Scientist: A tryptophan, side by side with another in a helix, marks this site on a transglycosylase SLT domain-containing protein from Cyanophyceae. The design facing it is a 73-residue minibinder.

The target sequence is: MRLLLGGMIVSLGLWTLPVQAQQVTNTQVGALVEALRLAAPKTGKTNDGLYSEWQITPGIIPSWSKQCIGKELTPQELEASPAKAREIVSCIARRELQKQYVAGNRNETTAVRRTACWWMTGNASGCNSGATATYVQRVVEFYQQQSAKKPVEPVSTSSNYRPQIPKN

The starting binder is: DEELRKAFEKFMKKALGKIDDPEVREEFEKFMYEAYNNDLENADEEERAHFVARMPWLKILFLSHIAAKKAAQ

Colleague: Every structure and binding effect here is a computer prediction, with nothing measured. The binder docks mainly through its third helix, where all the swaps sit. Each mutant is compared with the template, meaning the best design so far.

Scientist: What does F51T do?

Colleague: It is predicted to be harmless. Binder Phe51 only grazes target Thr121, while threonine hydrogen bonds to that residue's backbone. Binder Glu47 also loses contact with target Gly122, so the changes may cancel. The template keeps Phe51.

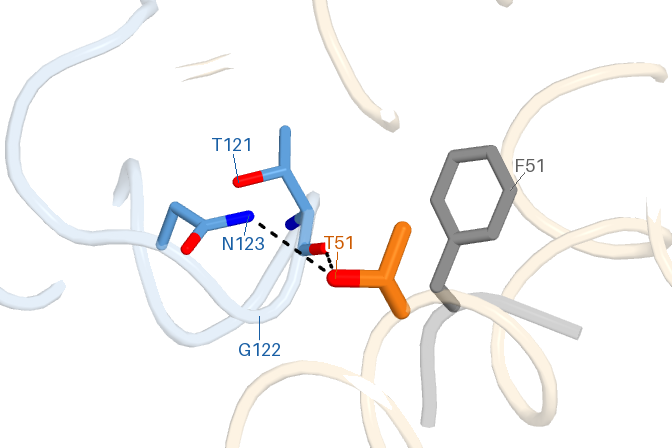
F51T beside target Thr121 and Gly122, with the old side chain gray, the new one orange and target residues blue. These views use one predicted model apiece and draw its polar contacts as dashes; some don't hold up in repeat predictions, and the text doesn't count them.

Scientist: And L58Y?

Colleague: That mutant is predicted to bind far more weakly, so leucine stays. Binder Leu58 rests against target Met120, and with tyrosine there is no reliable model of the complex. A bulky ring tipped with a hydroxyl probably fits this hydrophobic spot poorly.

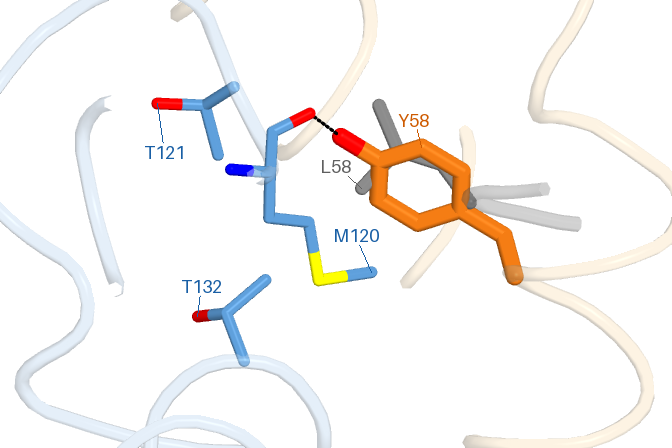
L58Y with target Met120, Thr121 and Thr132.

Scientist: How does H50Y fare?

Colleague: Predicted affinity is about the same, and the template stands. Binder His50 lies against target Ile60, Trp118, Trp119 and Gly122. Tyrosine covers much the same patch, reaching target Trp64 and hydrogen bonding to the Trp119 backbone. Either ring seems to suit this largely aromatic surface.

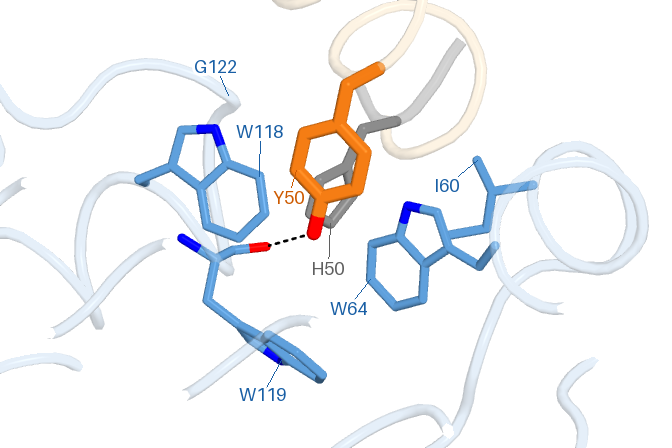
H50Y among target Ile60, Trp64, Trp118 and Trp119.

Scientist: What about R54D?

Colleague: It is a large predicted loss, and is set aside. Binder Arg54 hydrogen bonds to the backbone of target Trp119, whereas the aspartate mutant cannot be placed with confidence. Aspartate's side chain cannot donate a hydrogen bond to a backbone carbonyl, which may be the trouble.

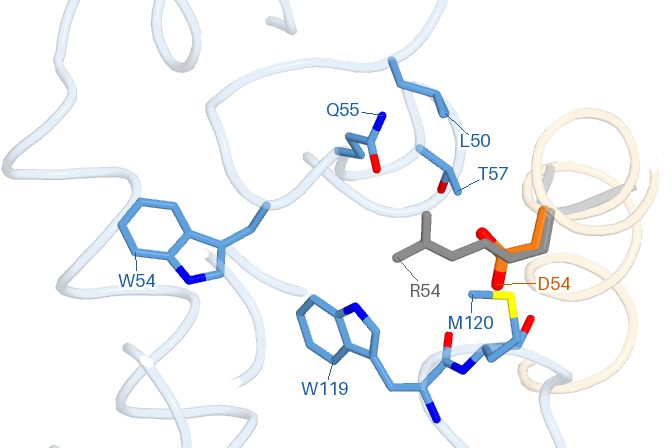
R54D, laid onto the earlier design's pose, near target Gln55, Thr57, Trp119 and Met120.

Scientist: What happens with W57L?

Colleague: It is predicted to bind far more tightly and becomes the template. Binder Trp57 touches target Ala40, Pro41, Leu50, Gln55, Met120 and Tyr135. Leucine keeps only Pro41, Gln55 and Met120, but binder Ile60 now meets target Thr43. Perhaps the smaller side chain lets the helix settle better, even though it touches less.

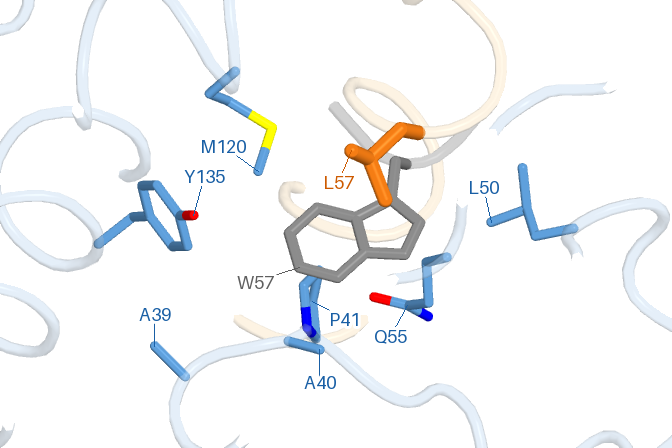
W57L with target Pro41, Leu50, Gln55, Met120 and Tyr135.

Scientist: On that template, what does F51N do?

Colleague: Predicted binding hardly moves, so Phe51 remains. Here the binder's ring leans on target Thr121, while asparagine merely brushes Thr121 and Gly122. Binder His50 loses some packing, but binder Glu46 and Glu47 gain hydrogen bonds to target Ser63 and Trp64 respectively, which may compensate.

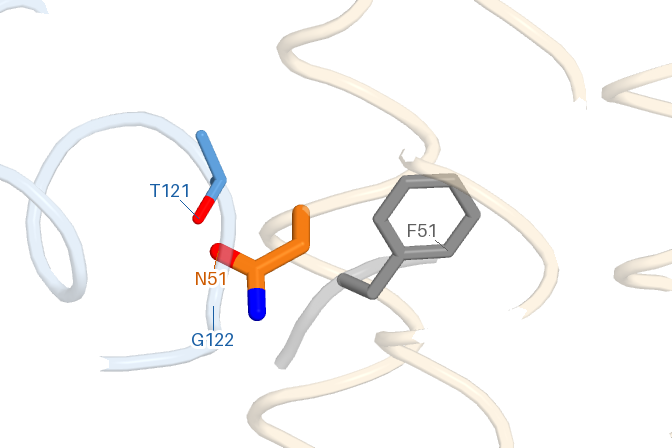
F51N next to target Thr121 and Gly122.

Scientist: And H65N?

Colleague: The swap is predicted to be harmless and is not carried forward. Both histidine and asparagine sit against target Ala131, so this contact apparently needs no ring.

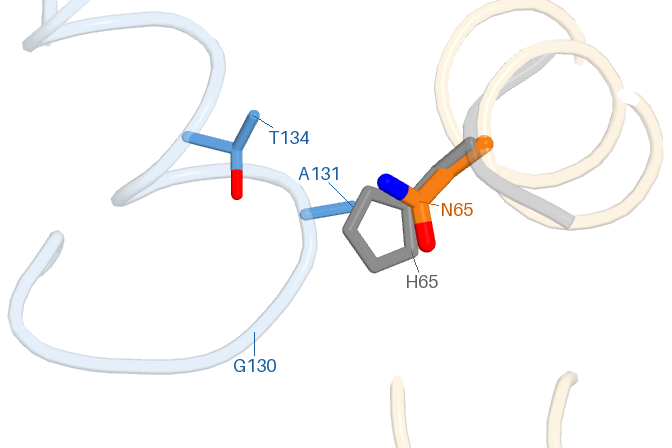
H65N near target Gly130, Ala131 and Thr134.

Scientist: What about R54L together with S64Y?

Colleague: The pair is predicted to destabilize the complex greatly, and neither swap is kept. In the template, binder Arg54 hydrogen bonds to the backbones of target Gln55 and Trp119, and binder Ser64 skims target Pro41 and Lys42. The mutant has no trustworthy pose. Leucine's side chain cannot make those bonds, and tyrosine might crowd the target loop, but the effects cannot be separated.

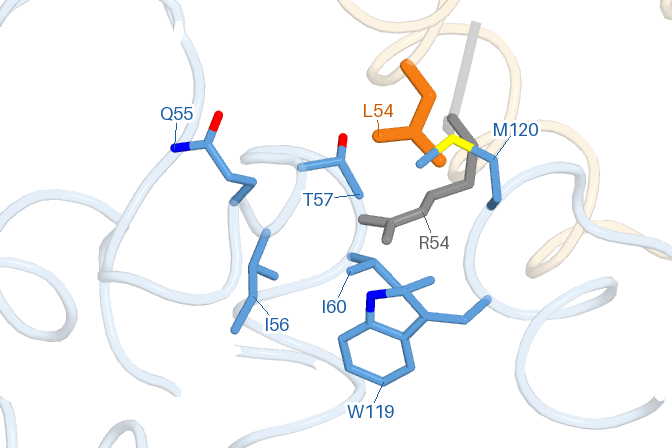
R54L with target Gln55, Thr57, Trp119 and Met120.

Scientist: How does H50Q with S64N compare?

Colleague: Predicted affinity is lower, so the template is unchanged. Binder Gln50 retains histidine's packing on target Trp64, Trp118 and Gly122, while the hydrogen bond to the target backbone moves from Trp118 to Trp119. Binder Asn64 gains a bond to the backbone of target Lys42. Elsewhere, binder Asn38 loses its bond to target Ser125, and binder Ile60 leaves target Pro41. These mixed changes do not single out a cause.

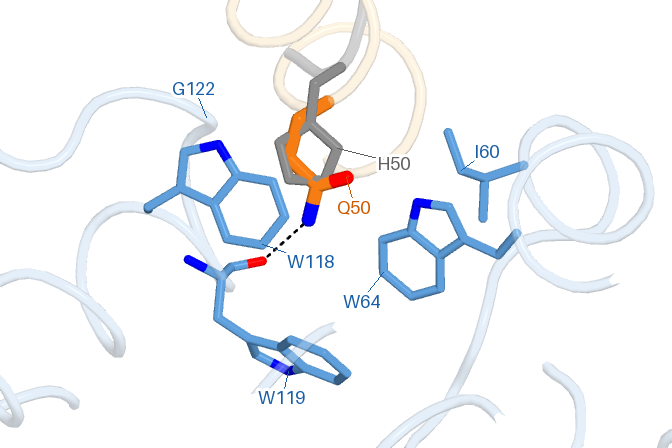
H50Q among target Trp64, Trp118, Trp119 and Gly122.

Scientist: What does I60N do?

Colleague: It is predicted to bind about as tightly, and isoleucine stays. Binder Ile60 contacts target Pro41, Thr43, Asp48 and Leu50, while asparagine keeps just Pro41 and Thr43. The extra packing on this loop seems to add little.

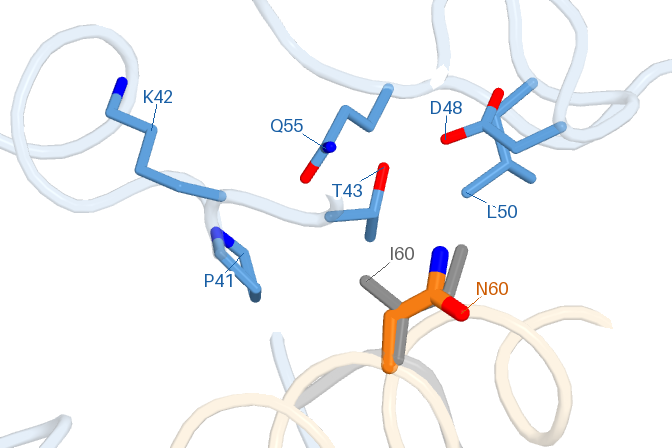
I60N beside target Pro41, Thr43, Asp48 and Leu50.

Scientist: And E47D?

Colleague: That is a predicted gain, and Asp47 joins Leu57 in the template. Binder Glu47 scarcely reaches target Gly122 and Asn123, whereas aspartate hydrogen bonds to target Trp118. The charge is the same, so the shorter side chain probably positions its carboxylate better. Binder Asn42, in a loop, also gains a bond to the backbone of target Gly122, and binder Asn38 trades target Ser125 for Asn123.

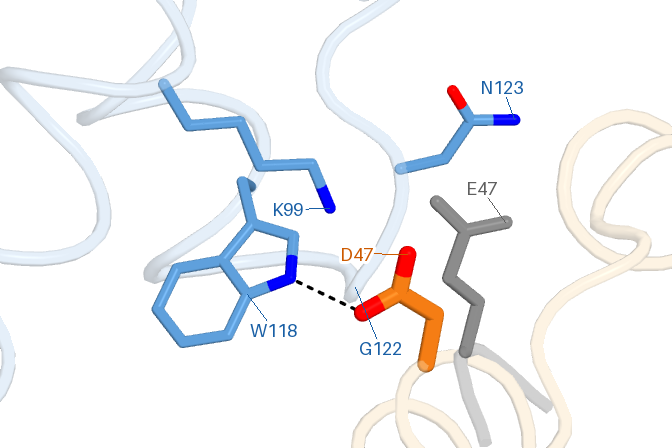
E47D with target Trp118, Gly122 and Asn123.

Scientist: How does F51H fare?

Colleague: Predicted affinity is much lower, so the swap is dropped. Histidine keeps phenylalanine's packing on target Thr121 and adds a hydrogen bond to its backbone. Binder Asn42 loses its bond to target Gly122, and binder Ala53 parts from target Ile60. The contacts do not explain so large a fall, especially as threonine and asparagine are tolerated on earlier templates.

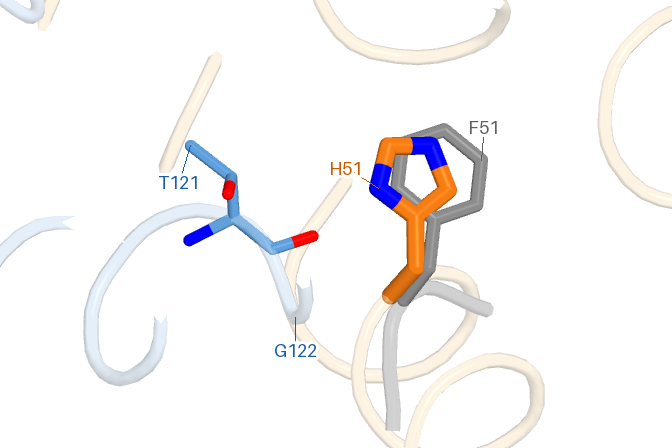
F51H against target Thr121 and Gly122.

Scientist: What about F51Y combined with R54V?

Colleague: Together they are predicted to be harmful, and the template stands. Binder Tyr51 rests on target Thr121 just as phenylalanine does. Binder Val54 touches Thr121 too, but gives up arginine's packing on target Ile60 and its bond to the Trp119 backbone. That missing bond is a plausible cause, although neither swap is seen alone.

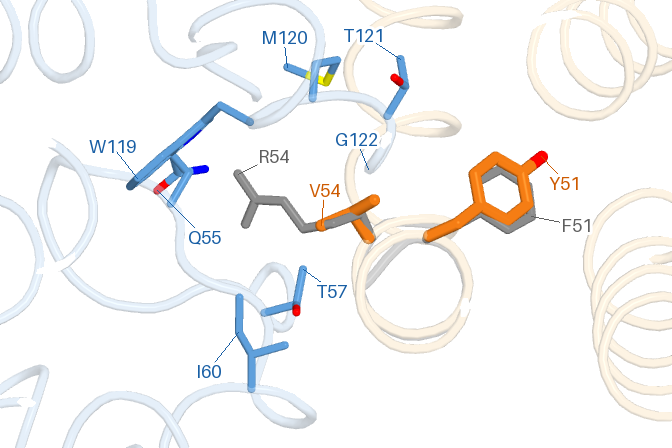
R54V and F51Y with target Ile60, Trp119 and Thr121.

Scientist: What happens with D47L?

Colleague: Predicted affinity is essentially level, so Asp47 stays. The binder shifts, and leucine replaces the hydrogen bond to target Trp118 with packing on target Trp64, Trp118 and Gly122. Tryptophan offers both a hydrogen bond donor and a greasy face, and either appears usable from here.

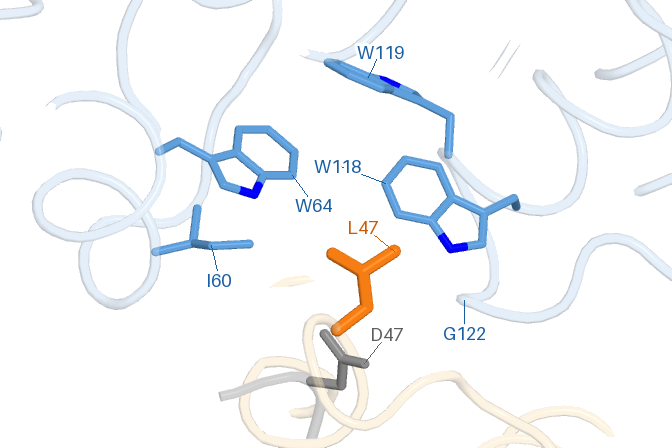
D47L, with the old binder laid onto the new pose, near target Trp64, Trp118 and Gly122.

Scientist: And H50I?

Colleague: It is predicted to be harmless, and the template keeps histidine. Isoleucine still covers target Trp64, Trp118 and Gly122, and exchanges target Trp119 for Ile60. Taken with H50Y, this suggests that covering the patch matters more than having a ring.

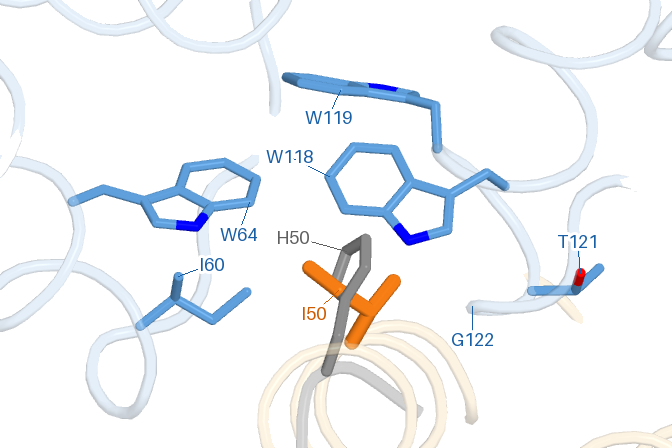
H50I among target Ile60, Trp64, Trp118 and Trp119.

Scientist: How does R54N with S64Q compare?

Colleague: The pair is predicted to stabilize the complex, and both swaps are kept. Binder Asn54 gives up arginine's packing on target Ile60 but retains the bond to the Trp119 backbone, adding hydrogen bonds to target Thr57 and the Met120 backbone. Where binder Ser64 only grazes target Lys42, the longer glutamine bonds to its backbone. Amides both donate and accept hydrogen bonds, which may suit these spots, but neither swap can take the credit alone.

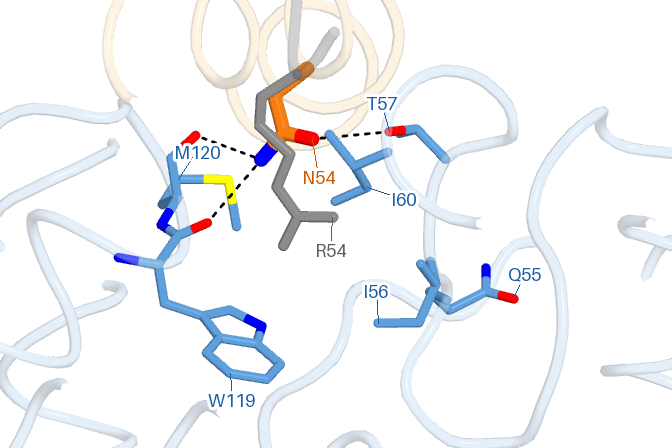
R54N with target Thr57, Trp119 and Met120.

Scientist: Which design is best overall?

Colleague: The one carrying E47D, R54N, W57L and S64Q, which is predicted to bind far more tightly than the start, with a confidently modelled interface.

Its sequence is: DEELRKAFEKFMKKALGKIDDPEVREEFEKFMYEAYNNDLENADEEDRAHFVANMPLLKILFLQHIAAKKAAQ

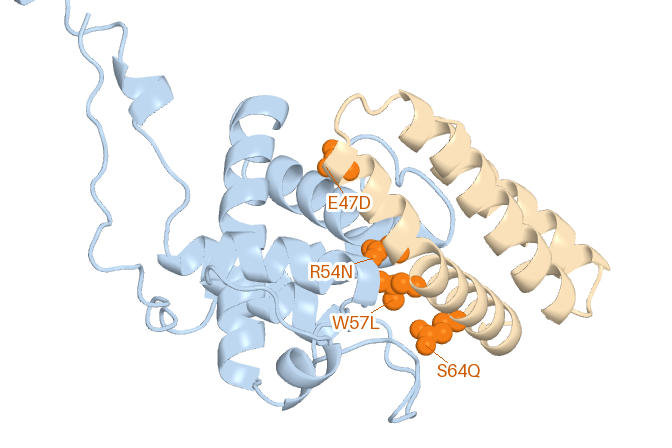
The whole final complex, with the target pale blue, the binder pale orange and side chains that differ from the start as orange spheres.

Scientist: So what does this target want from a binder?

Colleague: The predictions favor a helix that sets leucines at binder positions 57, 58 and 61 around target Met120. At binder position 54 they favor a hydrogen bond donor, asparagine or arginine, facing the backbone of target Trp119. Beside target Trp118, binder position 47 does better with aspartate or leucine than with glutamate, and position 50 accepts histidine, tyrosine or isoleucine. Glutamine at binder position 64 can reach the backbone of target Lys42, though its own contribution is uncertain, and binder positions 60 and 65 tolerate asparagine.

On the binder, the predictions argue against tryptophan at 57, tyrosine at 58, aspartate at 54 and histidine at 51. Leucine or valine at 54 also looks unfavorable, as does Gln50 with Asn64, though that evidence comes only from paired swaps.